Biochemist: The target is a polymerase beta nucleotidyltransferase domain-containing protein: MELEKLPKSIQDELNIAKEIILTAGAKEIYIFGSIARGDYSDNSDIDLAIIGLEKSKFFHVYGELLEKLRHDIDVIGLDYDNEFSTELKKSGTLIRVA

The starting binder is an antibody Fv: VH: QVQLQQSDAELVKPGASVKISCKASGYTLKRRYMHWVKQKPEQGLEWIGYINSSYGLIKYNEKFKGKATLTADKSSSTAYMQLNSLTSEDSAVYFCKMIFSKYWGQGTTLTVSS VL: DIVMTQSQKFMSTSLGNRVSVTCKASQNVYKNVAWFQQKPGQSPKTLIYSTTYRISGVPDRFTGSGSGTDFTLTINNVQSEDLAEYFCQQLYNDDFTFGGGTKLEIK

Folding the sequences together gives this model.
């Protein structure tokens, strides 16, 4: 998928999210879910997966995203050692955005 | 807009188990972190754990591992907390809440009495 | 565990005044503090998260400030409906501890 083909509204939201997440010290950011599958609209939820964000900063970052973004969002830590993160990494459905 | 409706108060004997429900309306449960909190009279609030059912993410406060089990049913937008091996120390009001949401559930009073 | 201390168990004020509820963390929690209001006989409500971000629908007379170990919830122009207990919570580490609460009485 080419990110520049996403709706402008989603692209703008992703740019805001990238700045917040990278400023907090994360190393990598991915999208998954409906947007990554190409099954989206202008109002689709944004599902983000992060590598390199300290666990202690996770809910602060999540709170900032909820405050600053207009779309509904979910975020997970891919390196937070759990079954979902492991399966998601293996699926090949992640699209890197930072 | 999100409303959380919890199951009714419970009166149970020591050693029993109870399952408290929390039904969300106004949006789907599957994309949010549902937290559970214990409040005893005169003692304040304790965080029990959270569940995000969309991603199978469950985290417990170490103090409640083995005591509490968190589950959810995405199709009914209902989260559950089971409390096992009940003692009088488990008597409290239990709340569900969405992380960073204004409203909590109305609370479920659990009384463990011999 | 990170201890969150609300040193004032009880506070009293008059309508229209400004009141500040304080919360001190036993270690640096950066800005990972939320504030809650619990009116008598009711469940808690979330007022503020990430130290300063007011939940939608919460009056702007509620403001949060602080960082590190010292945090403050300020209520300007106190109203009769502000009679409640106020709790802080840290969301920095996995125990997510609450403060002991501060009961606000309005004369």

What does the site look like?

Structural biologist: A target helix presents Phe58, Phe59, Tyr62 and Leu66, with His60, Glu64 and Glu67 alongside. Nearby strands and loops supply Asp45, Asp47, Asp72 and Asp74, plus hydrophobic Phe32, Ile76 and Phe84. Numbering runs sequentially along each chain, and residues without a VH or VL label are the target's. All structures and binding effects here are computed, not measured, and may be mistaken.

Biochemist: What does VL Tyr92Phe do?

Structural biologist: It is predicted to be tolerated. Either ring rests against Ser56 from CDR-L3, so the hydroxyl seems dispensable. The starting design remains the parent sequence, the best so far.

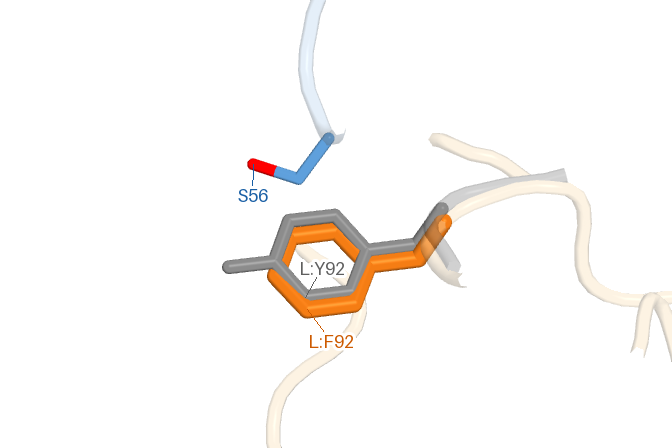
VL Tyr92Phe beside Ser56, with the old side chain gray, the new one orange and target residues blue. Throughout, dashed lines are the polar contacts of just the one model drawn; the discussion ignores those that don't recur across predictions.

Biochemist: And VH Leu57Ile?

Structural biologist: That ranks better and becomes the parent sequence. This CDR-H2 side chain keeps its contact with Ile76 and loses the one with Asn82. Branching nearer the backbone may suit the spot, but the contacts don't explain the gain.

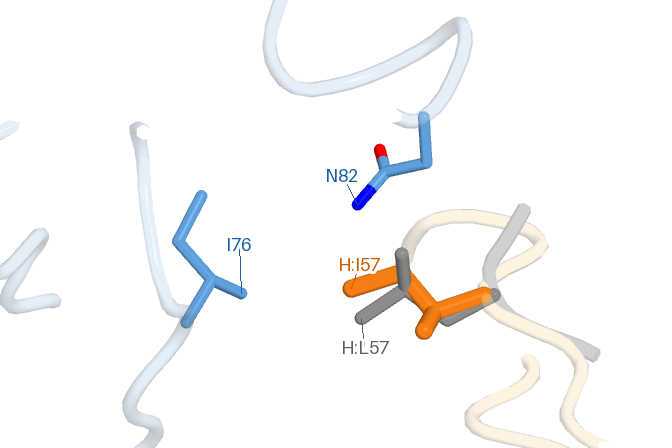
VH Leu57Ile with target Ile76 and Asn82.

Biochemist: How about VH Leu29Ser + VH Arg32Lys?

Structural biologist: The pair is predicted to boost binding and is carried forward. In CDR-H1, VH Leu29 has no lasting contact, whereas serine hydrogen-bonds to Asp72. VH Arg32 only grazes Tyr62 in the parent sequence, while lysine forms a salt bridge with Asp45 and lies against Asp74. VH Ile57 also reaches Asn82 and Phe84. Both new side chains suit an acidic patch, and I can't divide the credit.

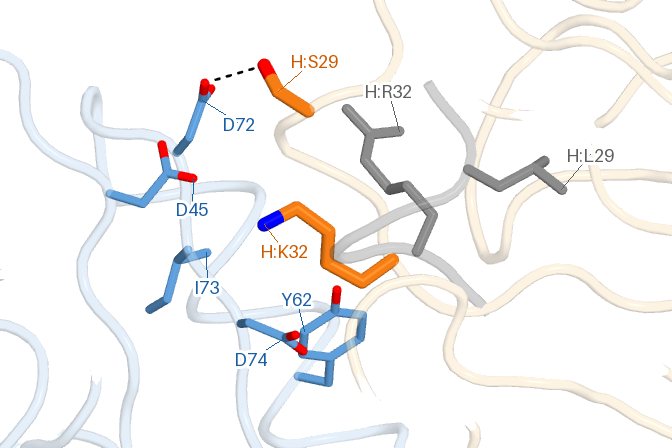
VH Arg32Lys and VH Leu29Ser with target Asp45, Tyr62, Asp72, Ile73 and Asp74.

Biochemist: What happens with VH Ser29Pro + VH Tyr33Glu + VH Tyr55Arg?

Structural biologist: It ranks far worse, with no reliable bound structure. In the parent sequence, VH Tyr33 nestles against Phe58, Phe59 and Tyr62 and hydrogen-bonds to the Val75 backbone, while VH Tyr55 covers Phe32, Asp74 and Phe84. Putting charges on these largely hydrophobic surfaces is probably costly, and proline cannot make serine's bond to Asp72.

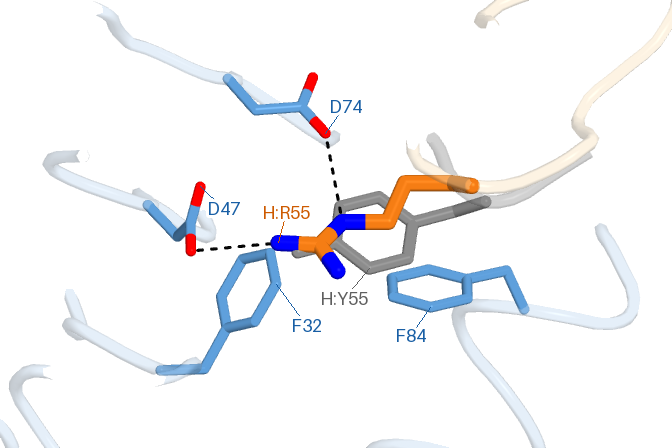
VH Tyr55Arg with target Phe32, Asp47, Asp74 and Phe84.

Biochemist: And VH Tyr55Phe alone?

Structural biologist: The ranking hardly moves, so the parent sequence stays. The hydrogen bond to Asp47 goes, but the ring keeps its other neighbours and adds Ile76. Extra packing may offset the missing hydroxyl.

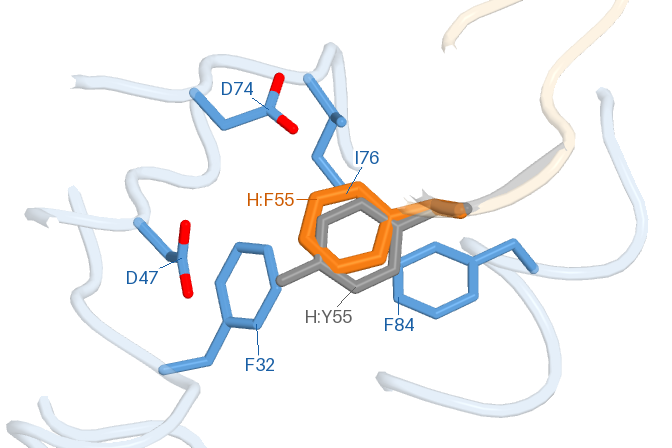
VH Tyr55Phe with target Phe32, Asp47, Asp74, Ile76 and Phe84.

Biochemist: What about VH Arg31Thr + VL Ser50Tyr + VL Leu91Ile?

Structural biologist: Together they are predicted to be severely damaging. Threonine barely reaches Leu66, which VH Arg31 lies against. VL Tyr50 touches His60 without serine's hydrogen bond, and VL Ile91 remains marginal near Ser56. VH Ile99 also loses Tyr62, and VL Tyr49 its bond to the Gly63 backbone, suggesting a looser fit along the helix.

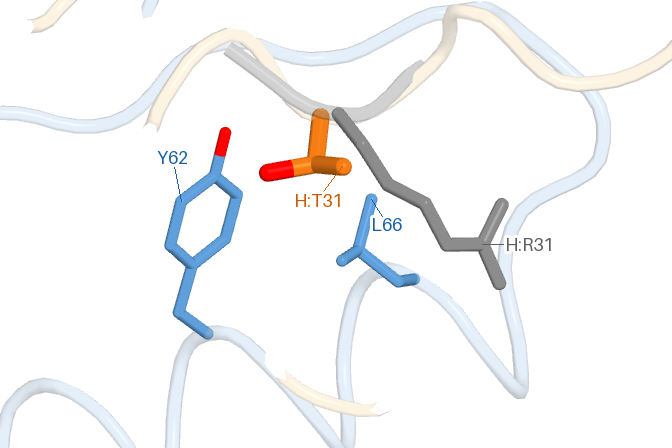
VH Arg31Thr with target Tyr62 and Leu66.

Biochemist: How does VH Lys30Arg + VH Tyr33Asp fare?

Structural biologist: Far worse, and no binding mode is predicted with confidence. VH Lys30 lies against Asp72, and arginine preserves its charge. I suspect the aspartate more, since it replaces a ring among target aromatics with a short, charged group, but neither substitution is isolated.

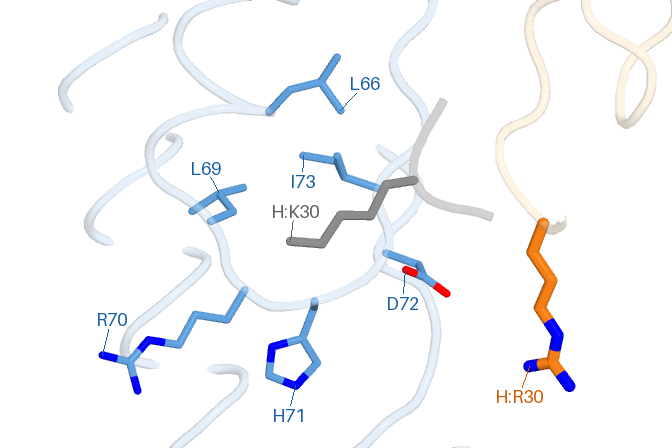
VH Lys30Arg, overlaid on the earlier design's pose, near target Leu66, Arg70, His71 and Asp72.

Biochemist: What of VH Ser29Asn + VH Tyr50Trp + VL Ser50Gln?

Structural biologist: The set is predicted to be tolerated, leaving the parent sequence in place. Tryptophan covers Phe59 as tyrosine does. The longer glutamine trades a hydrogen bond to His60 for bonds to Glu64 and the helix backbone. However, VH Asn29 loses Asp72, and VL Tyr49 its bond to Gly63, so gains and losses may cancel.

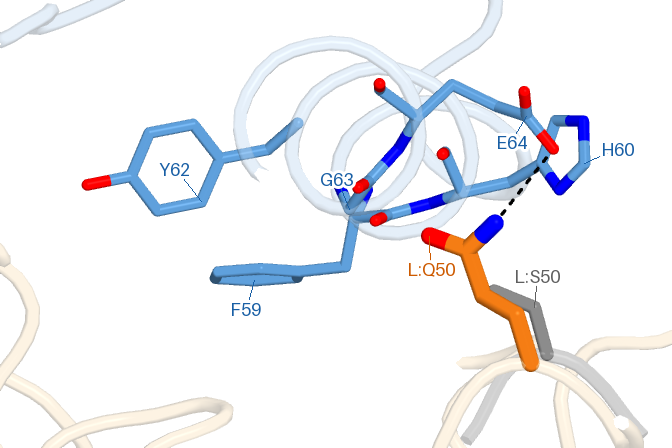
VL Ser50Gln with target His60, Gly63 and Glu64.

Biochemist: And VH Ser29Leu + VH Asn52Tyr + VH Lys102Asp + VL Asn32Asp?

Structural biologist: Predicted binding diminishes sharply. VH Leu29 gives up the Asp72 bond. VH Tyr52 keeps asparagine's bond to Asp74 and adds Ile76, VL Asp32 gains a bond to His60, and VH position 102 makes no stable contact either way. Yet the antibody shifts, with VH Tyr55 leaving Asp47 and Asp74. The bulkier VH Tyr52 might be displacing it.

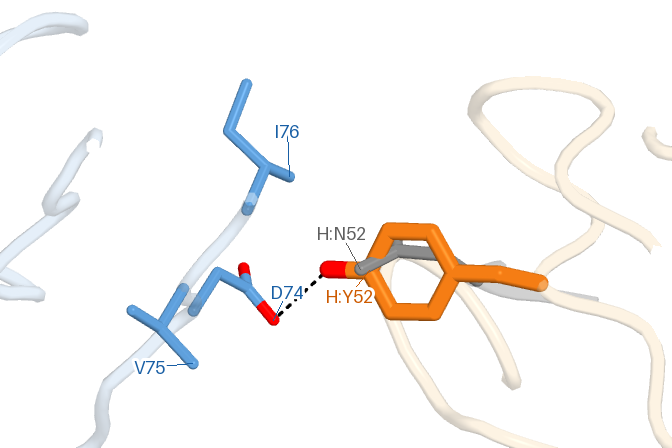
VH Asn52Tyr with target Asp74, Val75 and Ile76.

Biochemist: What do VH Arg31Tyr + VL Asn32Ser + VL Tyr53Lys do?

Structural biologist: They are predicted to be advantageous, giving a new parent sequence. In CDR-L2, tyrosine's hydrogen bond to Glu64 gives way to lysine's salt bridges with Glu64 and Glu67, despite the like charge of Lys68 nearby. VH Tyr31 takes over the Leu66 contact, VL Ser32 only brushes His60, and VH Ser54 gains a bond to Asp74. Charge pairing is a plausible contributor, though not separable from the rest.

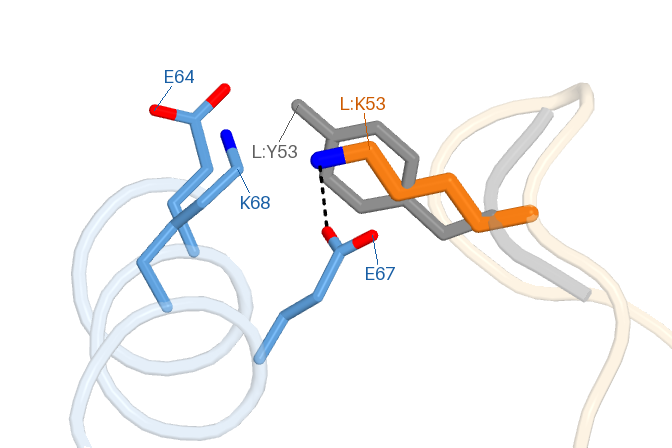
VL Tyr53Lys with target Glu64, Glu67 and Lys68.

Biochemist: How about VH Tyr50Met?

Structural biologist: That design ranks worse. Methionine still touches Phe59, but VH Phe100 in CDR-H3 loses Leu66. Since tryptophan appears acceptable here, a rigid aromatic face may support the fit better than a flexible chain.

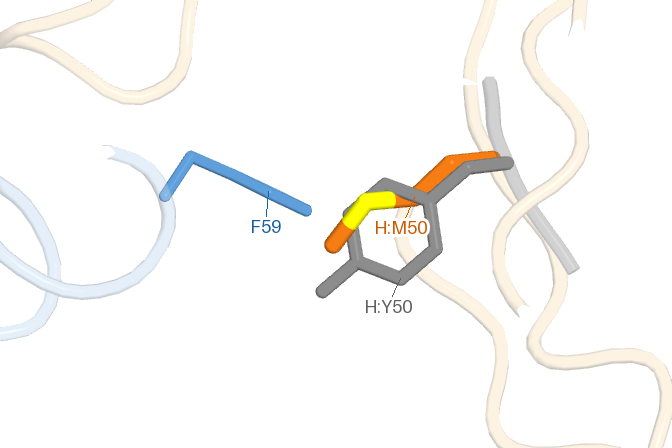
VH Tyr50Met with target Phe59.

Biochemist: And VL Leu91Tyr?

Structural biologist: It is predicted to boost binding and joins the parent sequence. Leucine only skims Ser56, whereas tyrosine reaches Phe59, already surrounded by VH Tyr33, VH Tyr50, VH Ile99, VH Phe100 and VL Phe96. The larger ring probably buries it more fully.

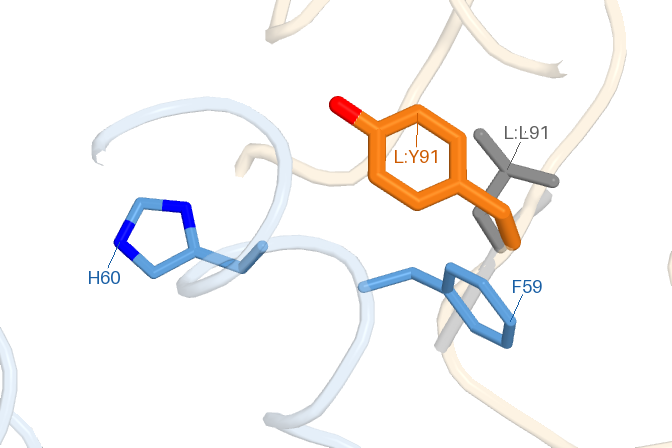
VL Leu91Tyr with target Phe59 and His60.

Biochemist: What does VH Tyr55Phe do in this background?

Structural biologist: Again it is predicted to be neutral, and it isn't adopted. The same exchange of the Asp47 bond for Ile76 packing appears, supporting the idea that the hydroxyl is optional.

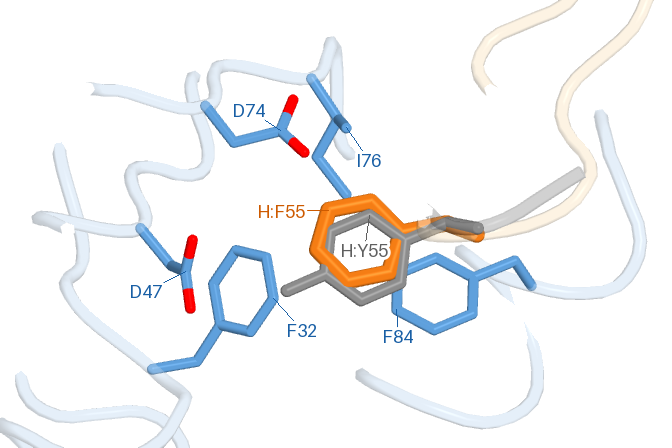
VH Tyr55Phe amid target Phe32, Asp47, Asp74, Ile76 and Phe84.

Biochemist: What about VH Tyr27Ala + VH Ser54Leu?

Structural biologist: The pair is predicted to diminish binding. VH Tyr27 lies against Asp72 and hydrogen-bonds to it, while alanine does neither. Leucine cannot replace serine's bond to Asp74. VH Lys30 and VH Lys32 form new salt bridges with those aspartates, but the latter leaves Asp45, and VH Ser29 loses Asp72. The rearrangement apparently fails to compensate.

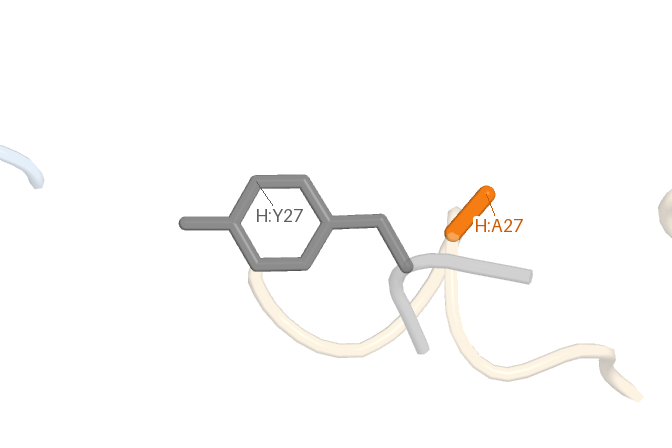
VH Tyr27Ala, with the old binder overlaid on the new pose and no target residue close enough to draw.

Biochemist: And VH Tyr33Phe + VH Asn52Tyr + VH Ser54Thr + VH Phe100His?

Structural biologist: This ranks much worse. VH Phe33 keeps its aromatic neighbours but loses the Val75 backbone bond, which VH Tyr52 picks up. Threonine slips out of bonding with Asp74. The more polar VH His100 retains Gly63 and Leu66 but loses Phe59 and Tyr62. Thinner hydrophobic packing is a likely cost, although any of these substitutions could contribute.

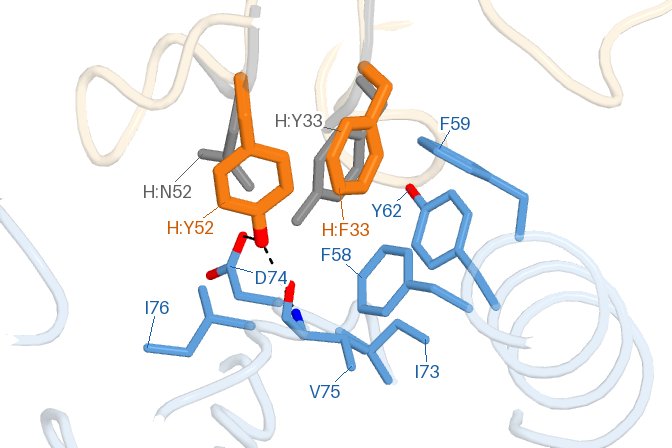
VH Tyr33Phe and VH Asn52Tyr with target Phe58, Phe59, Tyr62, Asp74 and Val75.

Biochemist: How does VH Tyr27Phe + VH Tyr55His + VH Ile57Leu + VL Tyr91Lys compare?

Structural biologist: It is predicted to be strongly damaging. Without the hydroxyl, VH Phe27 loses Asp72. VH His55 bonds to Asp74 but leaves Phe32 and Asp47, VH Leu57 keeps only Asn82, and VL Lys91 abandons Phe59. The latter two remove side chains favored on their own earlier, which probably explains part of the drop.

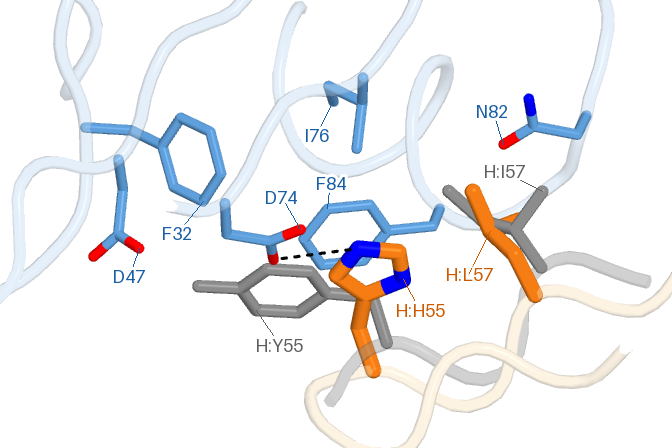
VH Tyr55His and VH Ile57Leu with target Phe32, Asp47, Asp74, Ile76, Asn82 and Phe84.

Biochemist: And VH Ser53Thr + VH Tyr55Phe + VL Lys31Glu + VL Asn93Gly?

Structural biologist: That ranks better and becomes the parent sequence. In CDR-L1, VL Lys31 has no persistent contact, whereas glutamate rests against His60 and hydrogen-bonds to it, a natural pairing for a carboxylate. VH Phe55 again swaps Asp47 for Ile76. VH position 53 and VL position 93 stay clear of the target before and after. Since VH Tyr55Phe alone is neutral, the glutamate is the likeliest contributor, though indirect effects remain possible.

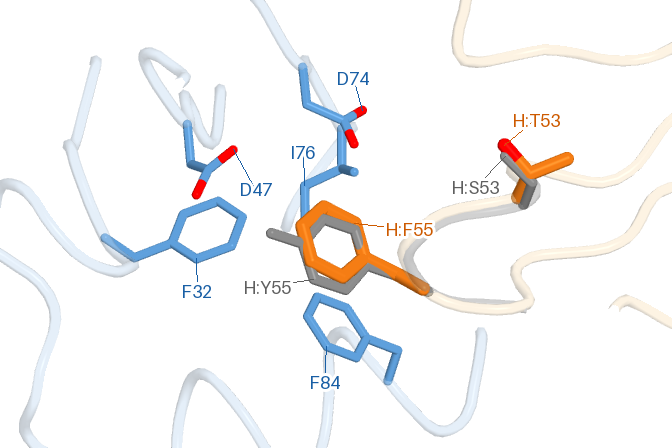
VH Tyr55Phe and VH Ser53Thr with target Phe32, Asp47, Asp74, Ile76 and Phe84.

Biochemist: Which design is best overall?

Structural biologist: That one. It ranks far better than the start, with a confidently predicted interface: VH: QVQLQQSDAELVKPGASVKISCKASGYTSKYKYMHWVKQKPEQGLEWIGYINTSFGIIKYNEKFKGKATLTADKSSSTAYMQLNSLTSEDSAVYFCKMIFSKYWGQGTTLTVSS VL: DIVMTQSQKFMSTSLGNRVSVTCKASQNVYESVAWFQQKPGQSPKTLIYSTTKRISGVPDRFTGSGSGTDFTLTINNVQSEDLAEYFCQQYYGDDFTFGGGTKLEIK

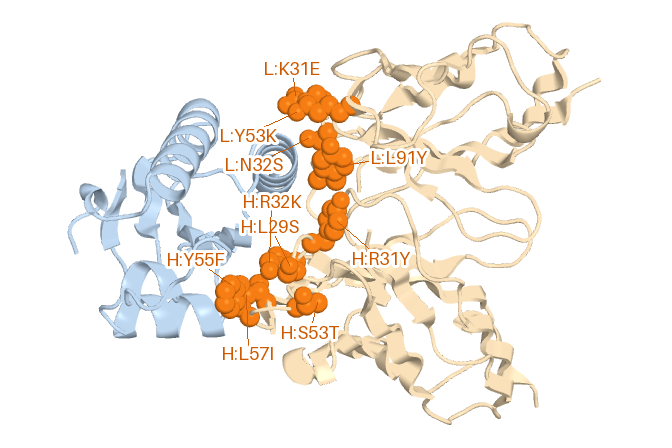
The final complex, with the target pale blue, the binder pale orange and side chains that differ from the start as orange spheres.

Biochemist: So what does this target want from a binder?

Structural biologist: The predictions favor an aromatic, hydrophobic core around Phe59 and Tyr62, built from VH Tyr33, VH Ile99, VH Phe100, VL Tyr91, VL Phe96 and a ring at VH position 50. Beside it, VH Tyr31 covers Leu66. The patch of Phe32, Ile76 and Phe84 suits tyrosine or phenylalanine at VH position 55 and isoleucine at VH position 57.

Around that core, they favor polar partners: VH Tyr27 and VH Ser29 for Asp72, VH Asn52 and VH Ser54 for Asp74, VH Lys32 for Asp45, VL Lys53 for Glu64 and Glu67, and VL Glu31 for His60. Most of that evidence comes from combined substitutions, so individual roles are inferred.

They argue against methionine at VH position 50 and, less directly, against charged or more polar replacements for the core rings, tyrosine at VH position 52, and stripping hydrogen-bond donors from the acidic patch.